# Fitting a minibinder to a Clostridium DUF1659 protein

The starting design is a 93-residue minibinder modelled with three strands and a helix against its target, a DUF1659 domain-containing protein from Clostridium.

Target sequence: MAVTADMVKKSLILEYVVGTDDEGKDVLGSQRFSKIKTAATDDALNAVAQAMAPVLKNGLLYVKKEEDSVLG

Starting design: DQLLIIILPPAKGEPPDKKPVRLEILLSKDALVIAILRFRDHIFVFYAASENRIGVVVFDKNGNQIFRKEVNFIGGAKKFTKAVKDLVKKIKQ

Predicted structure:
């Protein structure tokens, strides 16, 4: 019997540089958009994330997703 | 199409008893809201829709729609991003 995964939660996470510390290291911030419908495609999420960058005031470094699945 | 109604509570730093802002967005039935962002006195609602479409609706502080754009992100993504950037510049002025 094959086990299947059923995605039940998806979030979009944007990471960006918010500053540098006294040692010159990047300080990262993040913003999470929870409750993304699981039908949203990776391509659509990435395209929206890139378009959101001007609103965020900080340079966008990473676009991430987080997904939870139930095995059965 | 569907009519989406979004009720926004006062932002942090606003009086907690301020009236919520009511937003109305007419979207295709398969549309998915991705993000709601506040910038200055404006509210940006980004969404994805059927087959490679993405969009944004922008509201003023009273909930009036002042801008809307939707593109196919295959071929249209740069134009979409530029439109958002240009609007942000106008709001900053």
């Amino acid at each position: 019997m094959a086990v299947t995964a059923d995605m039940v939660k998806k979030s979009l996470i944007l990471e960006y540089v918010v500053g540098t510390d006294d040692e010159g290291k990047d300080v990262l911030g993040s913003q999470r958009f929870s409750k993304i419908k699981t039908a949203a495609t990776d391509d659509a999420l990435n395209a929206v994330a890139q378009a959101m960058a001007p609103v965020l005031k900080n340079g966008l470094l990473y676009v991430k997703k987080e997904e939870d699945s139930v095995l059965g | 199409d569907q009519l989406l109604i979004i009720i926004l509570p006062p932002a942090k730093g606003e009086p907690p008893d301020k009236k919520p802002v009511r937003l109305e967005i007419l979207l295709s039935k398969d549309a998915l809201v991705i993000a709601i962002l506040r910038f200055r006195d404006h509210i940006f609602v980004f969404y994805a829709a059927s087959e490679n479409r993405i969009g944004v609706v922008v509201f003023d502080k009273n909930g009036n729609q002042i801008f809307r754009k939707e593109v196919n992100f295959i071929g249209g993504a740069k134009k979409f991003t530029k439109a958002v950037k240009d609007l942000v510049k106008k709001i900053k002025q």

The binder's sheet covers a largely nonpolar surface. Binder F46 touches target V48, A51, M52 and V55, while binder L37, F39 and F44 also gather around that last valine. The binder's helix runs past target A51 and P54, and binder L32 meets a target loop at K37 and A40.

All structures and binding outcomes here are computational estimates, not measurements. Each trial makes a substitution in the current lead, the best binder so far.

## 1. L37P

What happens when proline replaces leucine in the binder's third strand?

Result: L37P is predicted to be harmless. Proline touches the same target residues as leucine: F33, M52 and V55. It usually suits strands poorly, but the preserved nonpolar contact may explain the tolerance. With no clear gain, leucine stays.

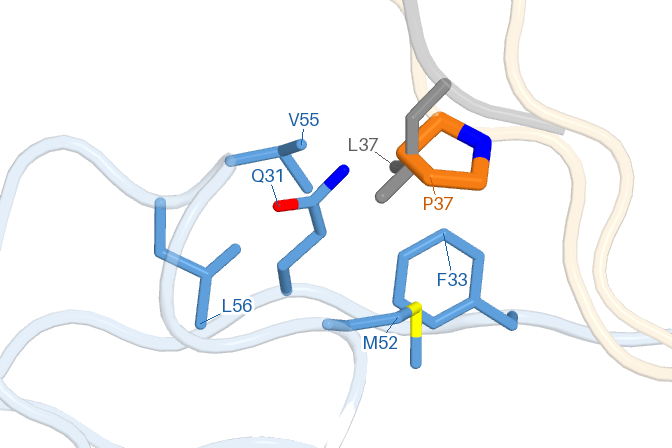
L37P near target Q31, F33, M52, V55 and L56, with the old side chain gray, the new one orange and target residues blue. In every panel, a dashed line is a polar contact in that particular model; the text counts only contacts that most of the models share.

## 2. F46M

Can methionine stand in for phenylalanine on the fourth strand?

Result: F46M is predicted to weaken binding. Phenylalanine spans target V48, A51, M52 and V55, whereas the variant cannot be placed reliably. A flexible chain may cover this patch less well than a broad ring, and F46 is kept.

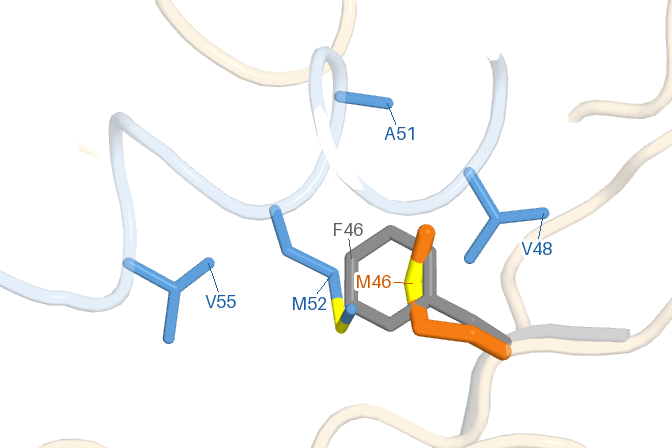
F46M, overlaid on the earlier design's pose, with target V48, A51, M52 and V55.

## 3. K85E

Does reversing a charge on the binder's helix matter?

Result: K85E scores level with the current lead and is set aside. Both side chains rest against target P54, suggesting that this contact uses their carbon stems more than their charged tips.

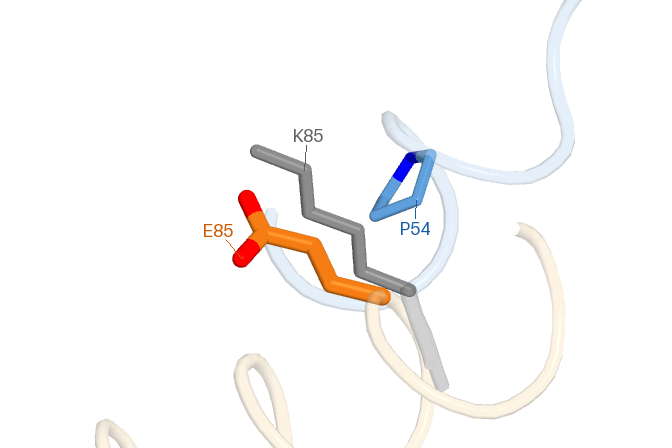
K85E beside target P54.

## 4. I36V

What does trimming one carbon from binder I36 do?

Result: I36V leaves predicted binding about unchanged. This third-strand isoleucine only grazes target F33, so there may be little to lose. The variant's placement is uncertain, however, leaving valine's contacts unknown. Isoleucine remains.

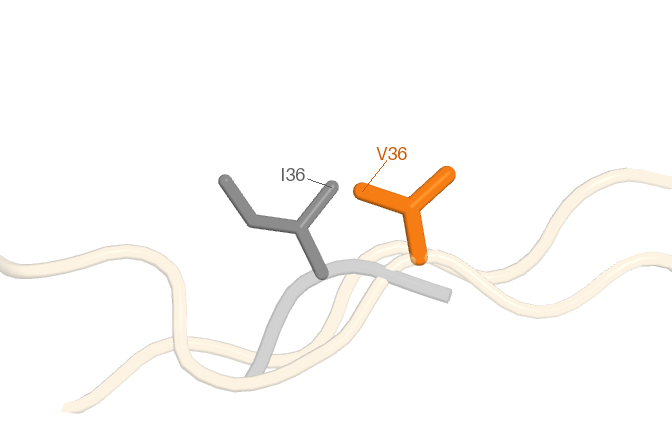
I36V, with no target residue close enough to be drawn.

## 5. F39H

How does a more polar ring fare at binder position 39?

Result: The calculation disfavors F39H. Phenylalanine, on the third strand, lies against target V55, and no dependable arrangement emerges for the variant. Histidine is plausibly a poorer partner for valine's methyl groups, so F39 stays.

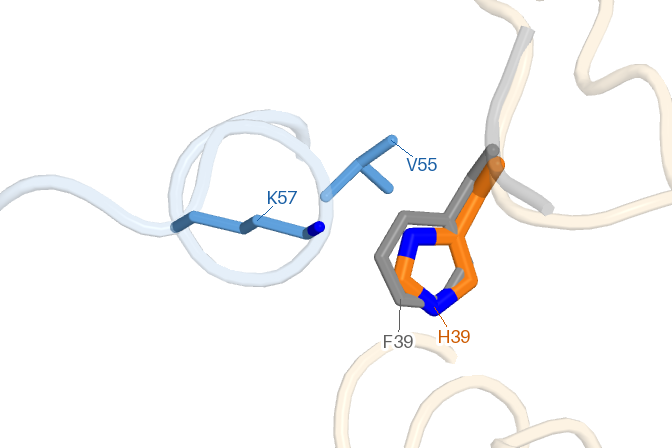
F39H, overlaid on the earlier design's pose, with target V55 and K57.

## 6. L32Q

What if glutamine replaces the third-strand leucine facing the target's loop?

Result: L32Q is predicted to improve binding greatly. Leucine touches target K37 and A40. Glutamine gives up the alanine contact but stays against K37 and hydrogen-bonds to its backbone. Loops often leave backbone groups available, and an amide can pair with them as leucine cannot, which probably explains the gain. This variant becomes the current lead.

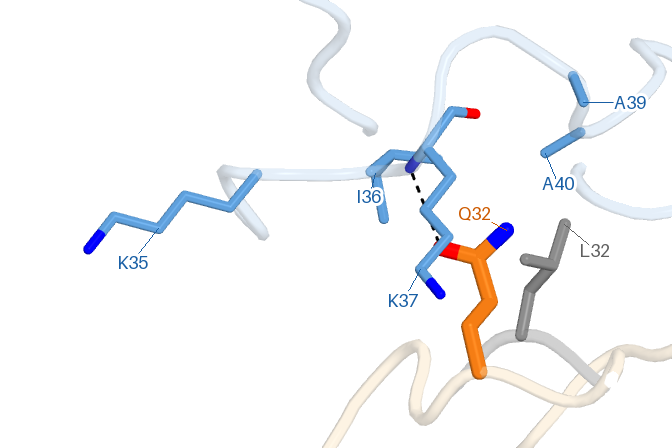
L32Q with target K35, I36, K37, A39 and A40.

## 7. F46I

Would a branched side chain suit binder position 46?

Result: F46I scores far below the current lead and is dropped. The ring that covers target V48, A51, M52 and V55 is gone, and the complex cannot be modelled with confidence. Since methionine and isoleucine are both nonpolar, the site appears to need phenylalanine's size or flat shape as well.

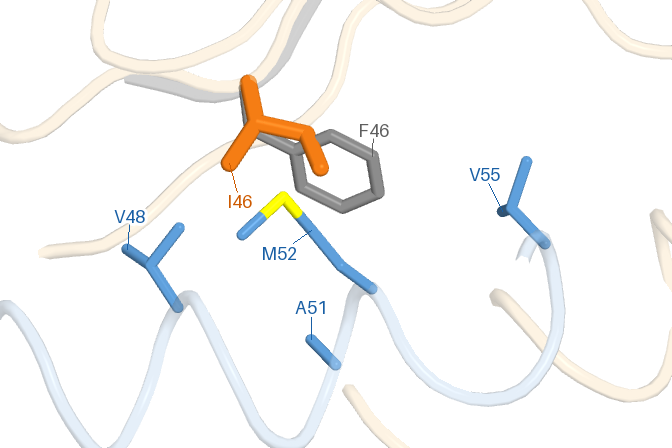
F46I, overlaid on the earlier design's pose, with target V48, A51, M52 and V55.

## 8. V88F

What follows when a valine on the binder's helix becomes phenylalanine?

Result: V88F is predicted to impair binding severely. Valine touches target P54 and V55, but the ring keeps only V55. Binder L37 and F44 lose target V55, and binder Q32 loses its hydrogen bond to target K37 while gaining contact with target A39. The bulk seems to shift the wider interface, and valine is retained.

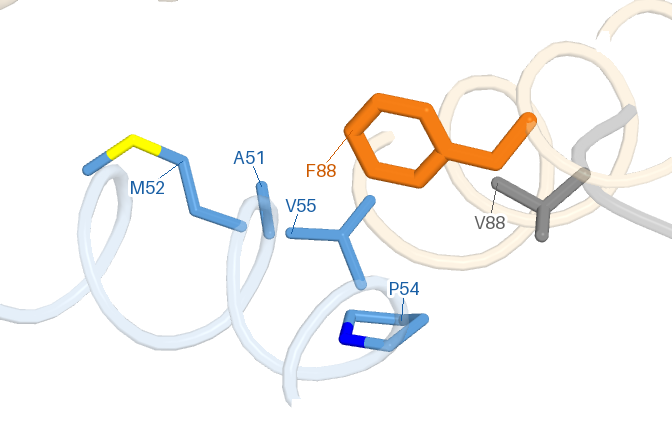
V88F with target A51, M52, P54 and V55.

## 9. V88L

And leucine, just one carbon larger than valine?

Result: V88L is also strongly disfavored by the calculation. Leucine keeps target P54 and V55, but binder V84 loses target P54 and binder I34 loses target L45. Both enlargements suggest a space with little room beyond valine, which stays.

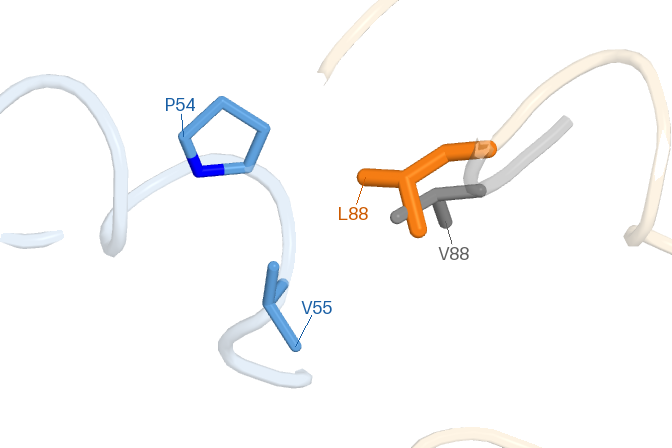
V88L beside target P54 and V55.

## 10. F73A

What comes of cutting a loop phenylalanine back to alanine?

Result: F73A is predicted to strengthen binding. Alanine keeps target D43 and A44 and lets go of A47. Elsewhere, binder D30's backbone hydrogen-bonds to target K37, binder Q32 bonds to the backbone of target K35, and binder L37 reaches target L56. Binder I34 loses target I36 and L45. Removing the ring may let the binder settle closer to the target's loop. F73A joins L32Q in the current lead.

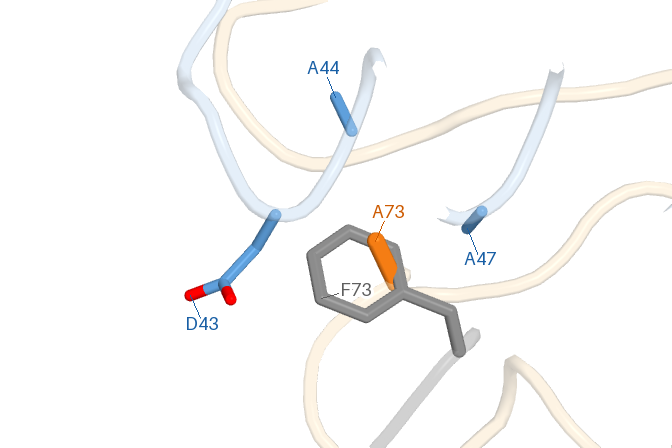
F73A with target D43, A44 and A47.

## 11. T81S

Does the methyl group of binder T81 count?

Result: T81S makes little predicted difference. In the current lead, this helix threonine touches target A51 and hydrogen-bonds to its backbone. Serine merely brushes target A47, Q50 and A51, and binder L37 loses target L56. These contacts apparently contribute little, though threonine is kept.

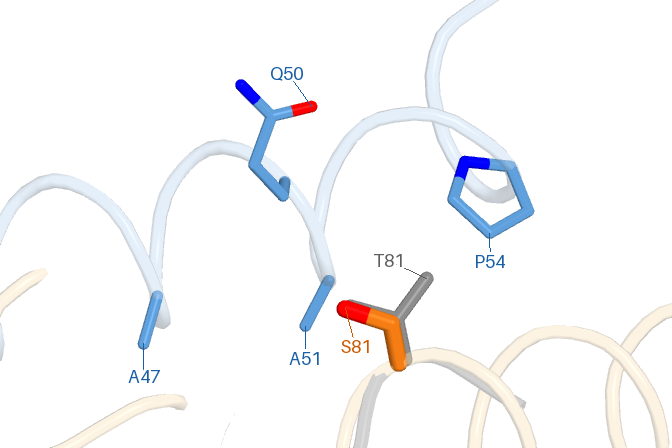
T81S with target A47, Q50, A51 and P54.

## 12. A77L

How does leucine compare with alanine where the binder's helix meets the target's?

Result: A77L is predicted to be harmful. Either residue touches target A47. With leucine, binder I34 regains target I36, but binder D30, L37 and E51 lose their links to target K37, L56 and A39, respectively. The longer side chain may nudge the partners out of alignment, so alanine remains.

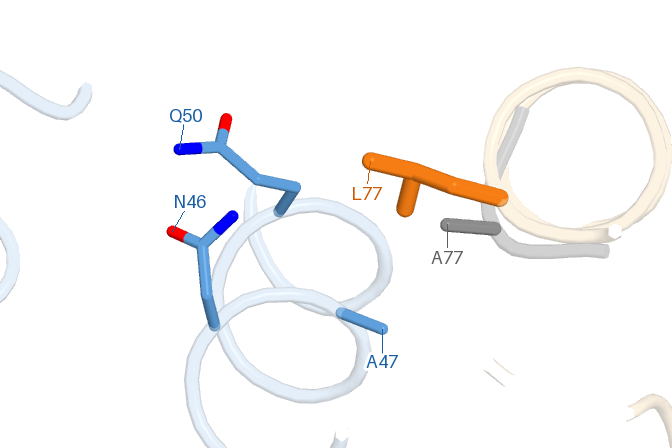
A77L with target N46, A47 and Q50.

## 13. A48L

What does the same exchange do on the fourth strand?

Result: A48L scores above the current lead. Binder A48 makes no consistent contact, whereas leucine reaches target A40. It probably fills a vacant space with nonpolar surface, and the substitution is carried forward.

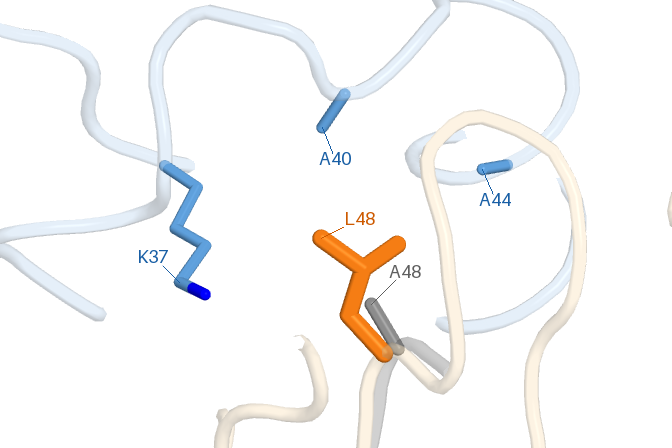
A48L with target K37, A40 and A44.

## 14. N52Q

Does the length of an amide side chain in a binder loop matter?

Result: N52Q is predicted to be neutral. Both residues touch target T41 and hydrogen-bond to it, so the loop seems to accommodate either length. Asparagine stays.

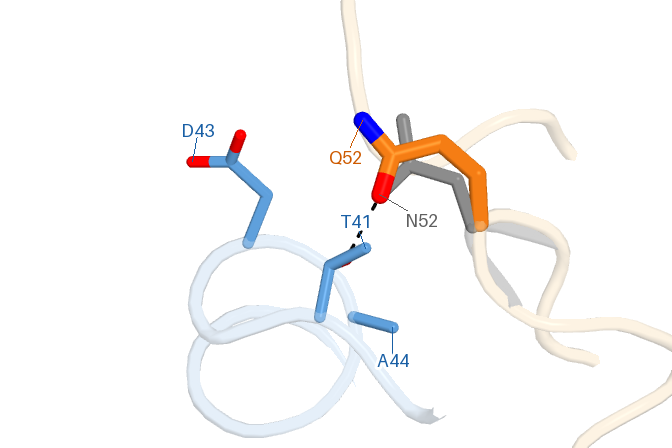
N52Q with target T41, D43 and A44.

## 15. T81R

What about a long, charged residue at binder position 81?

Result: T81R scores about the same as the current lead and is not adopted. Arginine keeps threonine's contact with target A51 and adds Q50. Together with serine, it suggests a permissive position.

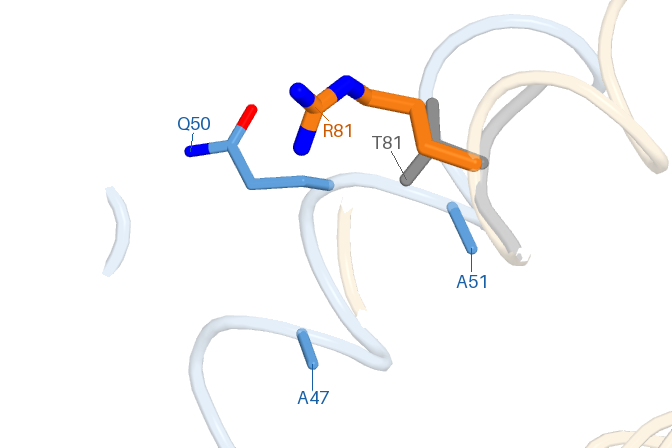
T81R with target A47, Q50 and A51.

## 16. K85I

How does a nonpolar residue fare in place of binder K85?

Result: The calculation neither favors nor disfavors K85I. Isoleucine meets target P54 just as lysine and glutamate do, again implying that charge matters little here. Lysine is retained.

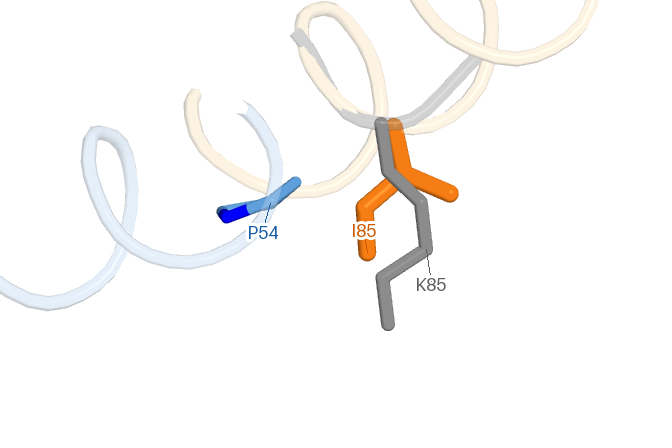
K85I beside target P54.

## What this target wants from a binder

The best design overall carries L32Q/A48L/F73A. It scores far above the start, and its interface is predicted with confidence.

Final design: DQLLIIILPPAKGEPPDKKPVRLEILLSKDAQVIAILRFRDHIFVFYLASENRIGVVVFDKNGNQIFRKEVNAIGGAKKFTKAVKDLVKKIKQ

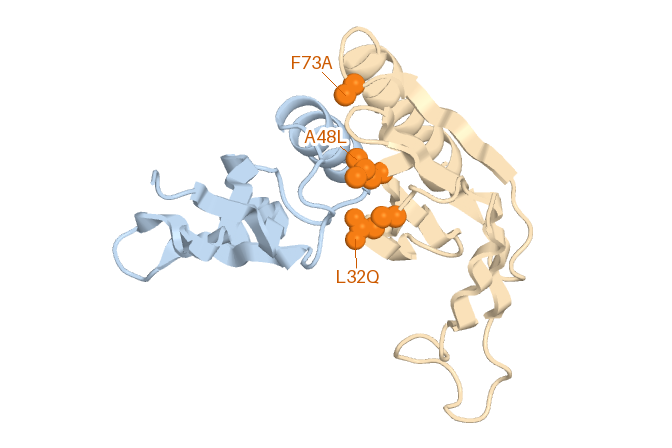
The whole final complex, with the target pale blue, the binder pale orange and the side chains of L32Q/A48L/F73A as orange spheres.

The predictions favor a nonpolar sheet over target V48, A51, M52 and V55, with phenylalanine at binder positions 46 and 39. Along the target's loop they favor hydrogen bonding, above all from binder Q32 to the backbone of target K35 and K37. In the final model, binder D30 also bonds to target K37, and binder E51 and N52 to target T41.

The preferred size depends on the site: leucine at binder position 48 to reach target A40, alanine at 73 and 77 against the target's helix, and valine at 88 beside target P54. Binder positions 36, 37, 52, 81 and 85 tolerate the substitutions tried, without predicted gain. The calculations argue against methionine or isoleucine at 46, histidine at 39, and extra bulk at 77 or, especially, 88.